# Fitting a nanobody to an acidic and oily patch of methylglyoxal synthase

This site on bacterial methylglyoxal synthase posed a mixed chemical problem. Its largely helical surface set tryptophan, methionine and tyrosine right beside several acidic side chains. Covering oily groups is generally favorable, but taking water away from a charge is costly unless a polar partner replaces it.

The target sequence: MNIALIAHDAKKKLMQNFCIAYRGILSKNDLYATGTTGRLIEEVTNLSVHKYLAGHLGGAQQLGAAIEHNEIDLVIFLRDPLTVKSHEPDVNNVMTLCDMHNIPVATNLASAELLIKSLDRGDLEWREMYK

The starting nanobody: QVQLVESGGGLVQAGGSLRLSCAASGRTSDIVAMGWFRQAPGKEREFVAAISVIFGITYYADSVKGRFTISRDNAKNTVYLQMNSLKPEDTAVYYCAALALYRTPSGDRVRLNYWGQGTQVTVSS

Here is the predicted structure of the unmutated complex.
Amino acid sequence: MNIALIAHDAKKKLMQNFCIAYRGILSKNDLYATGTTGRLIEEVTNLSVHKYLAGHLGGAQQLGAAIEHNEIDLVIFLRDPLTVKSHEPDVNNVMTLCDMHNIPVATNLASAELLIKSLDRGDLEWREMYK
Amino acid sequence: QVQLVESGGGLVQAGGSLRLSCAASGRTSDIVAMGWFRQAPGKEREFVAAISVIFGITYYADSVKGRFTISRDNAKNTVYLQMNSLKPEDTAVYYCAALALYRTPSGDRVRLNYWGQGTQVTVSS
């Protein structure tokens, strides 16, 4: 399964901790992130992450295109609910793109833990029918 | 083992409608999705439509969106393809497909694809 890992700046440490905790599941899947987030994940884990450009260099747009073309199966987007900076990905845009293909998206840690466990049980395998 | 049996194919004029059925039997509790593929003479098999078993989420090839509707009767393990506004380009053998997910004794997951025998759909101008 193809998993997109997105974090606002204030949540990048939380993303690192999530990937440490769930590396056993994540290592069985293909991981996608912007260059900054991907590097930070690889610094603290043995995971291999496909890295787009850094978010401020167009990485968020590249990831959005992958979602729009139905190439992503699960999105984990640890958002900062208090601040949205202009260079950070827009959660509403990501959610809209996910809705086009019924792609599950988590915007907080509790949802991310529920979804990653659901993915590991095979609950998204129906998506393989049309790939 | 899963067995898939298609029915409902035939000859129809352009603009007409057909409804295909696919009954699944055998070890159906492991099926996670069902769908339809088609193959025209001299072409590769192409995806048409799919439905997820648990959530009922549907997906369609762009060439059939708005004209075809997939649905499922969970009680009968049967999937349907309602084909409306048929075009000559829709002429093909239509295959039912099922995706099953098994667990091995070691706990690993294995994906298996099952195919029906196919049913001919011919759309005349």

All structures and binding outcomes here were predictions, with no affinity measurements behind them. Residues were numbered sequentially along each chain, not by an antibody scheme. A script made each candidate by changing the working design, the best nanobody so far, so every changed residue belonged to the binder.

## CDR3 and the acidic edge

The first candidate carried A98L+L99I+R111I, all in the CDR3 loop. A98 had grazed the target's M129, L99 and R111 had rested against its E128, and R111 had formed a salt bridge with its E125. Predicted affinity decreased. No reliable bound arrangement emerged, and removing a positive charge from beside two glutamates was a plausible cause.

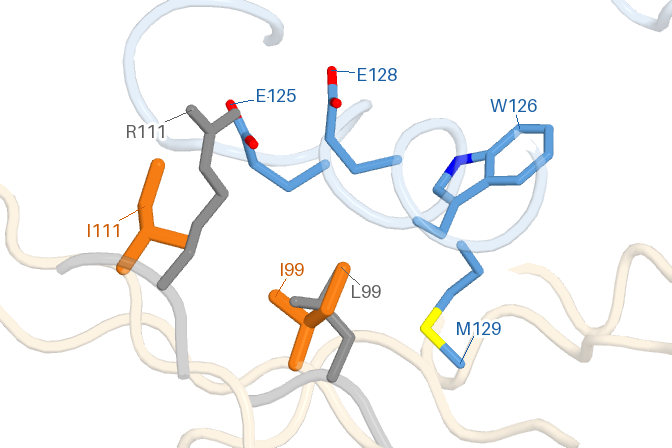
L99I+R111I near target E125, W126, E128 and M129, with old side chains in gray, new ones in orange and target residues in blue. In every panel, a dashed line is a polar contact in that particular model; the text follows the consensus of the predictions, so the two can differ.

Next came Y59H+R109M+N113Y. Y59 in CDR2 had leaned on target Y130, R109 had hydrogen-bonded to the backbone of target D120, and N113 had lacked a steady partner. This was a better predicted binder and became the working design. H59 kept the Y130 contact, M109 lay against target G122 and E125, and Y113 hydrogen-bonded to the backbone of target E128, while binder L101 lost touch with G122. The new packing and hydrogen bond may both have helped.

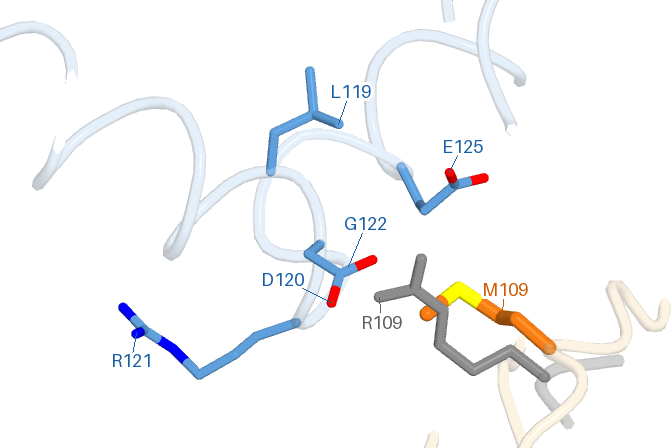
R109M beside target D120, R121, G122 and E125.

I57L+R111F+Y113L altered I57, which had sat against target N102 and W126, R111, which by then bridged target E125 and E128, and Y113 with its backbone hydrogen bond. The candidate was expected to be a much weaker binder. It could not be placed with confidence, perhaps because nonpolar side chains could replace neither the salt bridges nor the hydrogen bond.

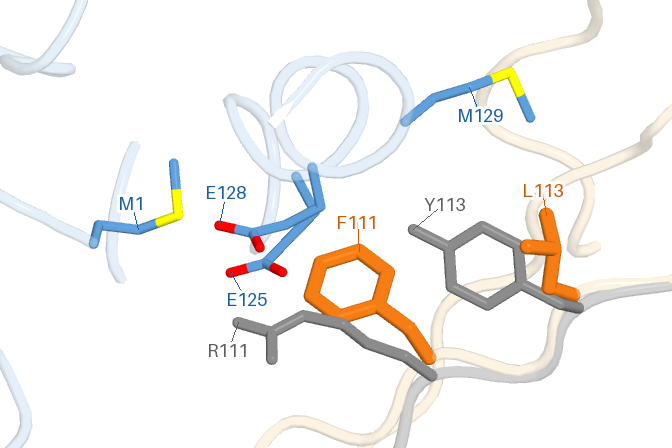
R111F+Y113L laid onto the earlier design's pose, near target E125, E128 and M129.

V32A+H59Y+M109R trimmed a CDR1 valine that had touched target W126, and restored the starting residues where H59 had met target Y130 and M109 had covered target G122 and E125. Predicted affinity was lower. Y59 still met Y130, but A32 scarcely reached W126. R109 gained a salt bridge to E125 while binder R111 lost its bridge to target E128, so the candidate may simply have traded one ion pair for another while giving up packing.

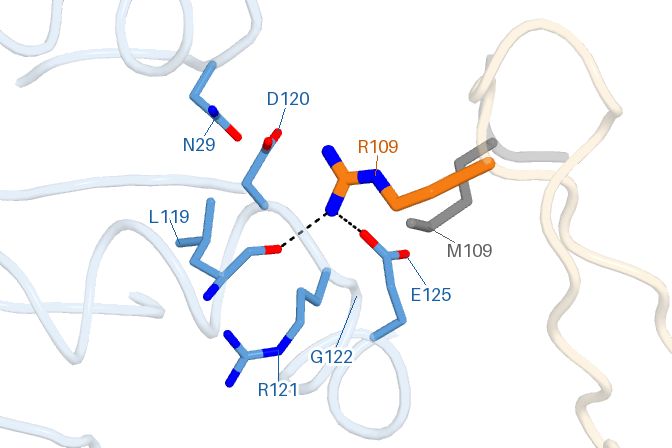
M109R beside target D120, R121, G122 and E125.

## The loops around the target's W126 and M129

In G35V+F55Y+I57L+L101I, G35 had only brushed target M129, and F55 had done the same with target D123 and W126. I57 had contacted target N102 and W126, and L101 target E125. Predicted affinity fell sharply, and no dependable complex was found. A branched valine may have been hard to fit where glycine had been, though any of the four changes could have contributed.

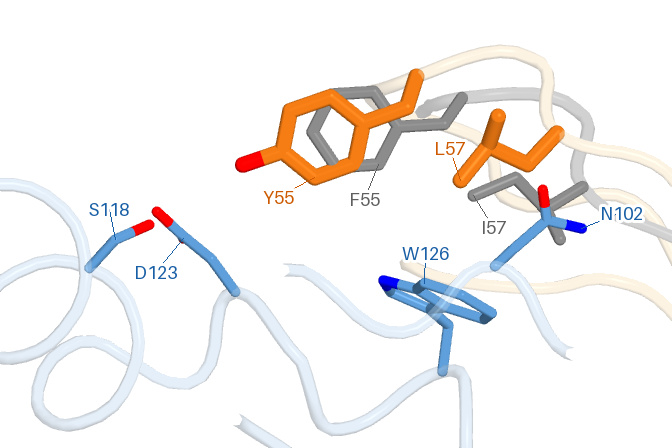
I57L+F55Y near target N102, D123 and W126.

I54R+A100S+R103H+T104D involved three positions without steady target contacts, along with R103, which had hydrogen-bonded to the backbone of target D120. Predicted affinity increased, and all four changes were carried forward. H103 bonded to the backbone of target R121 instead. Elsewhere, binder A50 gained contact with target Y130, and binder H59 settled against target N70 with a hydrogen bond. These distant gains suggested a small shift in how the nanobody sat.

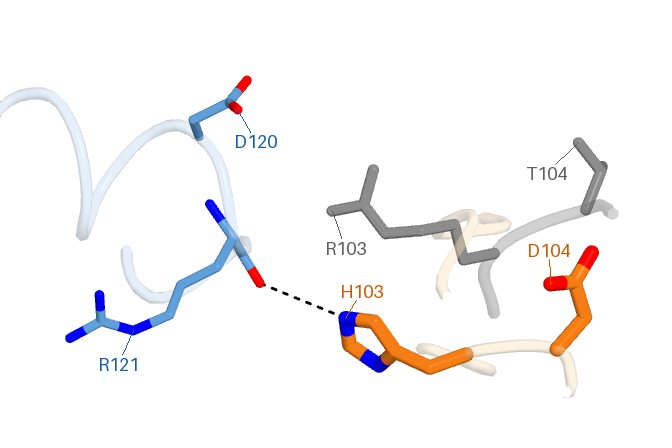
R103H+T104D with target D120 and R121.

G35I+A50S+I57V changed the glycine near target M129, an alanine against target M129 and Y130, and the isoleucine on target N102 and W126. It was a far poorer predicted binder, with no trustworthy placement. Crowding at 35, a hydroxyl in oily surroundings at 50 and shorter reach at 57 were all possible reasons.

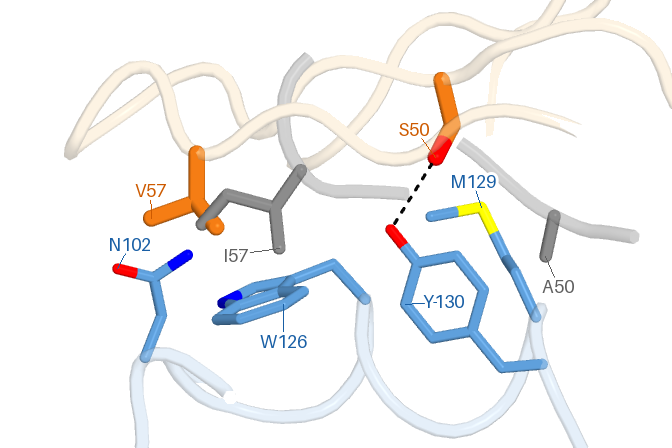
I57V+A50S near target N102, W126, M129 and Y130.

A33Q+S52R+M109R replaced two small residues that had lain against target W126, with A33 also touching target M129, and the methionine over target G122 and E125. These changes were expected to reduce affinity greatly. The binding geometry was left uncertain, but long polar side chains probably fitted poorly where the tryptophan had approached so closely.

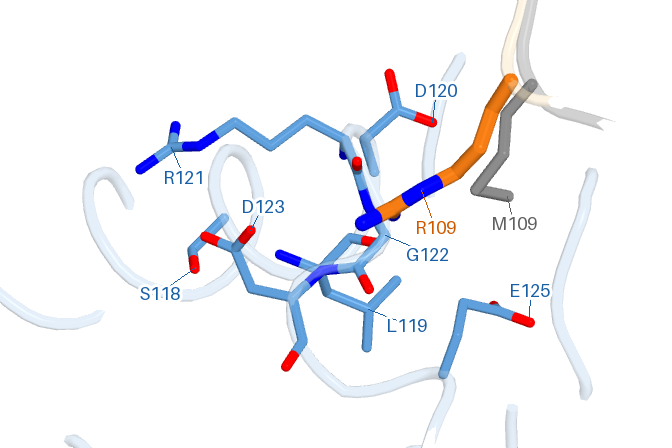
M109R laid onto the earlier design's pose, near target D120, G122 and E125.

Before G35F+L99K+M109H, G35 and L99 had made only glancing contact with target M129, and L99 also with target E125 and E128. M109 had rested on target G122 and E125. Predicted affinity was much lower, and no convincing complex resulted. Any attraction between lysine and the glutamates may have been outweighed by a bulky ring at 35 or the loss of methionine packing.

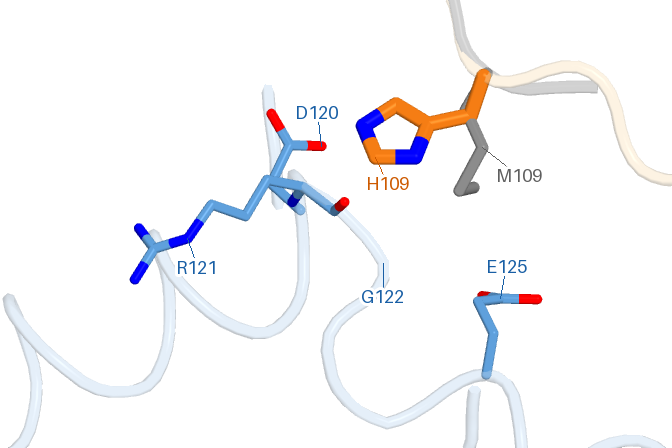
M109H laid onto the earlier design's pose, near target D120, R121, G122 and E125.

## The flanks of the site

H59Y+P105S+M109R+Y113N changed H59, which had engaged target N70 and Y130, and M109 on target G122 and E125. P105 had no steady contact, and Y113 by then only skimmed target E128. The candidate was expected to be a far weaker binder. Y59 traded N70 for hydrogen bonds to the target's R127 and H101 backbone, and R109 engaged the target's E125 and D120 backbone. However, binder A50 left Y130 and binder H103 lost its backbone bond, so the new polar contacts may have come at the cost of overall fit.

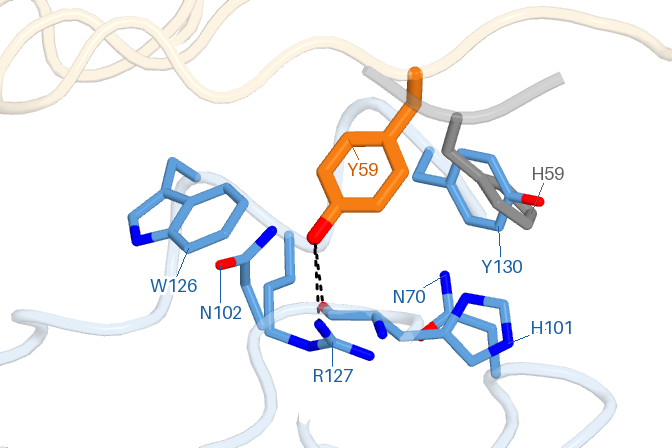
H59Y among target N70, H101, W126, R127 and Y130.

L101V+P105S+D108E shortened a leucine that had touched target E125 and altered two CDR3 residues without steady partners. Predicted affinity was higher, making this the working design. V101 still touched E125, while S105 and E108 stayed unengaged. The backbone of binder I57 gained a hydrogen bond to target Y130, and binder Y113 came to rest on target M129. The changed residues' own contacts did not explain the gain, which may have been indirect.

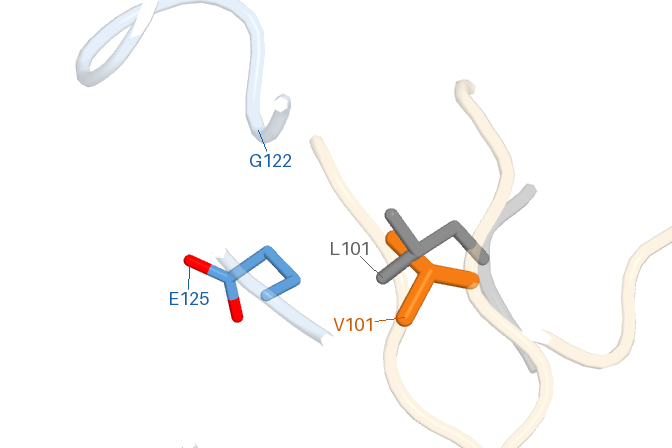
L101V beside target G122 and E125.

## CDR2 and the aromatic patch

V32S+G35E+A50S+S52F changed V32 and S52, both against target W126, G35 near target M129, and A50 against target M129 and Y130. Predicted affinity decreased steeply, with no reliable fit to inspect. Polar or charged groups beside the oily patch, together with a large ring at 52, probably spoiled the match in both chemistry and shape.

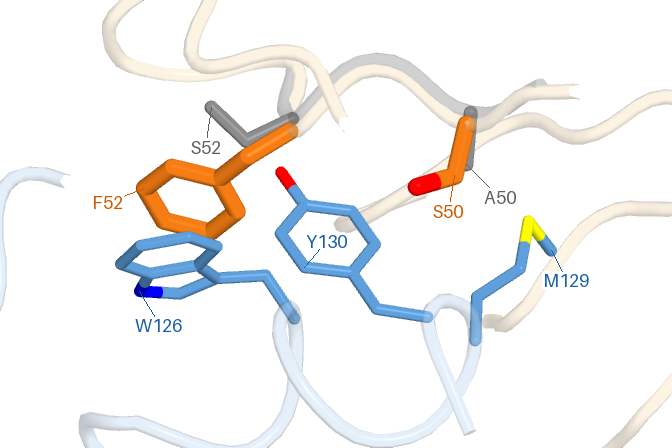
S52F+A50S laid onto the earlier design's pose, near target W126, M129 and Y130.

In A50Y+T58I+Y113L, A50 had contacted the target's M129 and Y130, T58 had grazed Y130, and Y113 had leaned on M129. This was a poorer predicted binder. Y50 additionally reached target W126 and binder L99 met M129, but I58 had no steady contact, L113 hardly touched M129, and binder I57 lost its backbone bond to Y130. The extra packing apparently did not repay those losses.

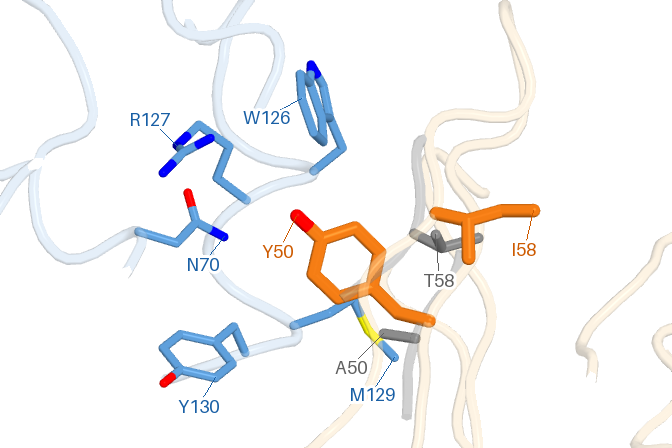
A50Y+T58I near target N70, W126, M129 and Y130.

## CDR3 along the target's R121 to M129

V101N+M109R+R111K+Y113L replaced three partners of target E125, including the salt-bridging R111, and the tyrosine on target M129. It was expected to reduce affinity substantially. R109 took over the E125 bridge, K111 paired with target E128 and L113 touched M129, while N101 made only faint contact. Extra ion pairing was not enough, possibly because this stretch also benefited from nonpolar cover.

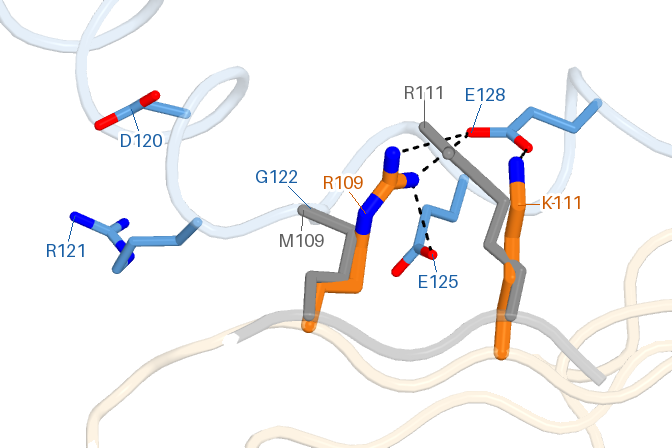
M109R+R111K near target G122, E125 and E128.

H59Y+H103R+M109P exchanged the histidines that had hydrogen-bonded to the target's N70 and R121 backbone, along with the methionine on target G122 and E125. Predicted affinity was far lower. R103 kept the backbone bond, but Y59 packed without bonding to N70, and P109 reached only G122. Binder E108 gained a salt bridge to target K28 yet also approached the like-charged target D120. Lost contacts, repulsion and proline's rigidity could each have mattered.

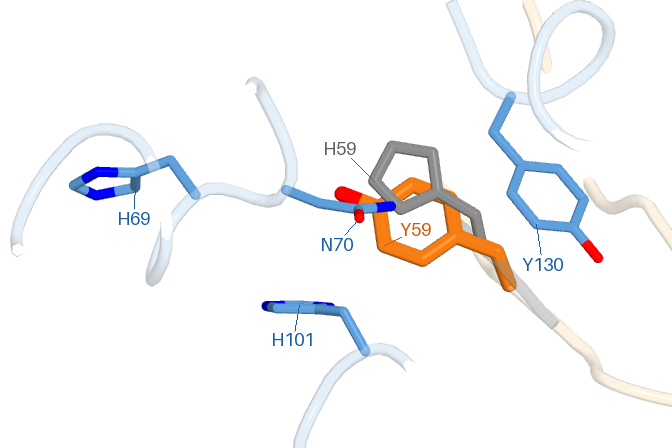
H59Y among target H69, N70, H101 and Y130.

G35M+H103G+Y113R changed G35 and Y113, respectively near and against target M129, and H103 on the backbone of target R121. It was a much poorer predicted binder. M35 reached M129 and R113 bonded to the backbone of target E128, but G103 had no steady contact. Despite some new packing elsewhere, binder A33, F37 and F47 lost their contacts with target W126, M129 and Y130, respectively. Filling the space at 35 may have pushed the target helix out of its seat.

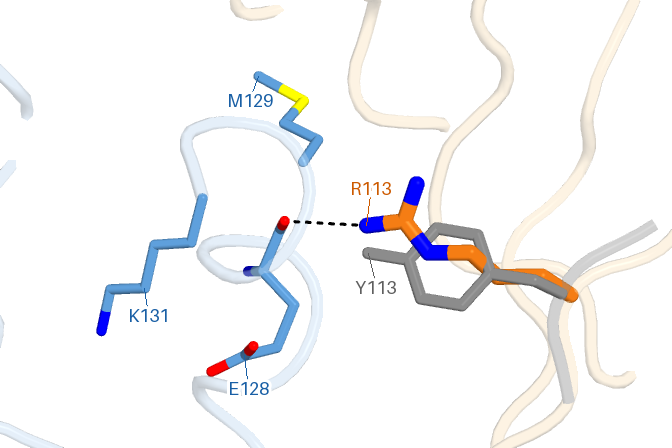
Y113R near target E128, M129 and K131.

## The whole interface

The best design overall came from L101V+P105S+D108E, built on Y59H+R109M+N113Y and I54R+A100S+R103H+T104D. It was expected to be a much stronger binder than the starting nanobody, although its modelled interface was only moderately confident.

Its sequence: QVQLVESGGGLVQAGGSLRLSCAASGRTSDIVAMGWFRQAPGKEREFVAAISVRFGITHYADSVKGRFTISRDNAKNTVYLQMNSLKPEDTAVYYCAALSVYHDSSGEMVRLYYWGQGTQVTVSS

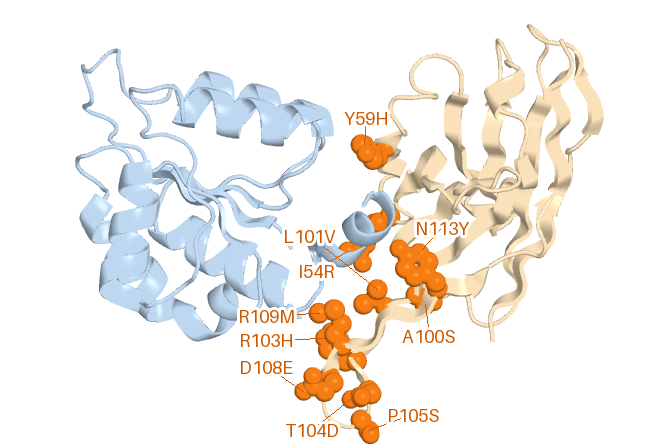
The final complex, with the target in pale blue, the binder in pale orange and side chains that differ from the start as orange spheres.

Because changes always came in groups, the preferences at single positions remained inferences. The predictions favored a close-fitting cradle for the target's W126, M129 and Y130, with small binder residues at 33, 50 and 52 surrounded by V32, F37, F47, I57 and Y113. They also favored glycine at 35, since every candidate with a side chain there had far lower predicted affinity.

Around that core, the predictions favored binder histidines at 59 and 103, hydrogen-bonding to the target's N70 and R121 backbone. Target E125 was best served by a salt bridge from R111 and nonpolar packing from V101 and M109. They disfavored candidates that crowded the cradle or made it more polar, replaced R111 or Y113, or returned arginine to 109, even when it formed a salt bridge.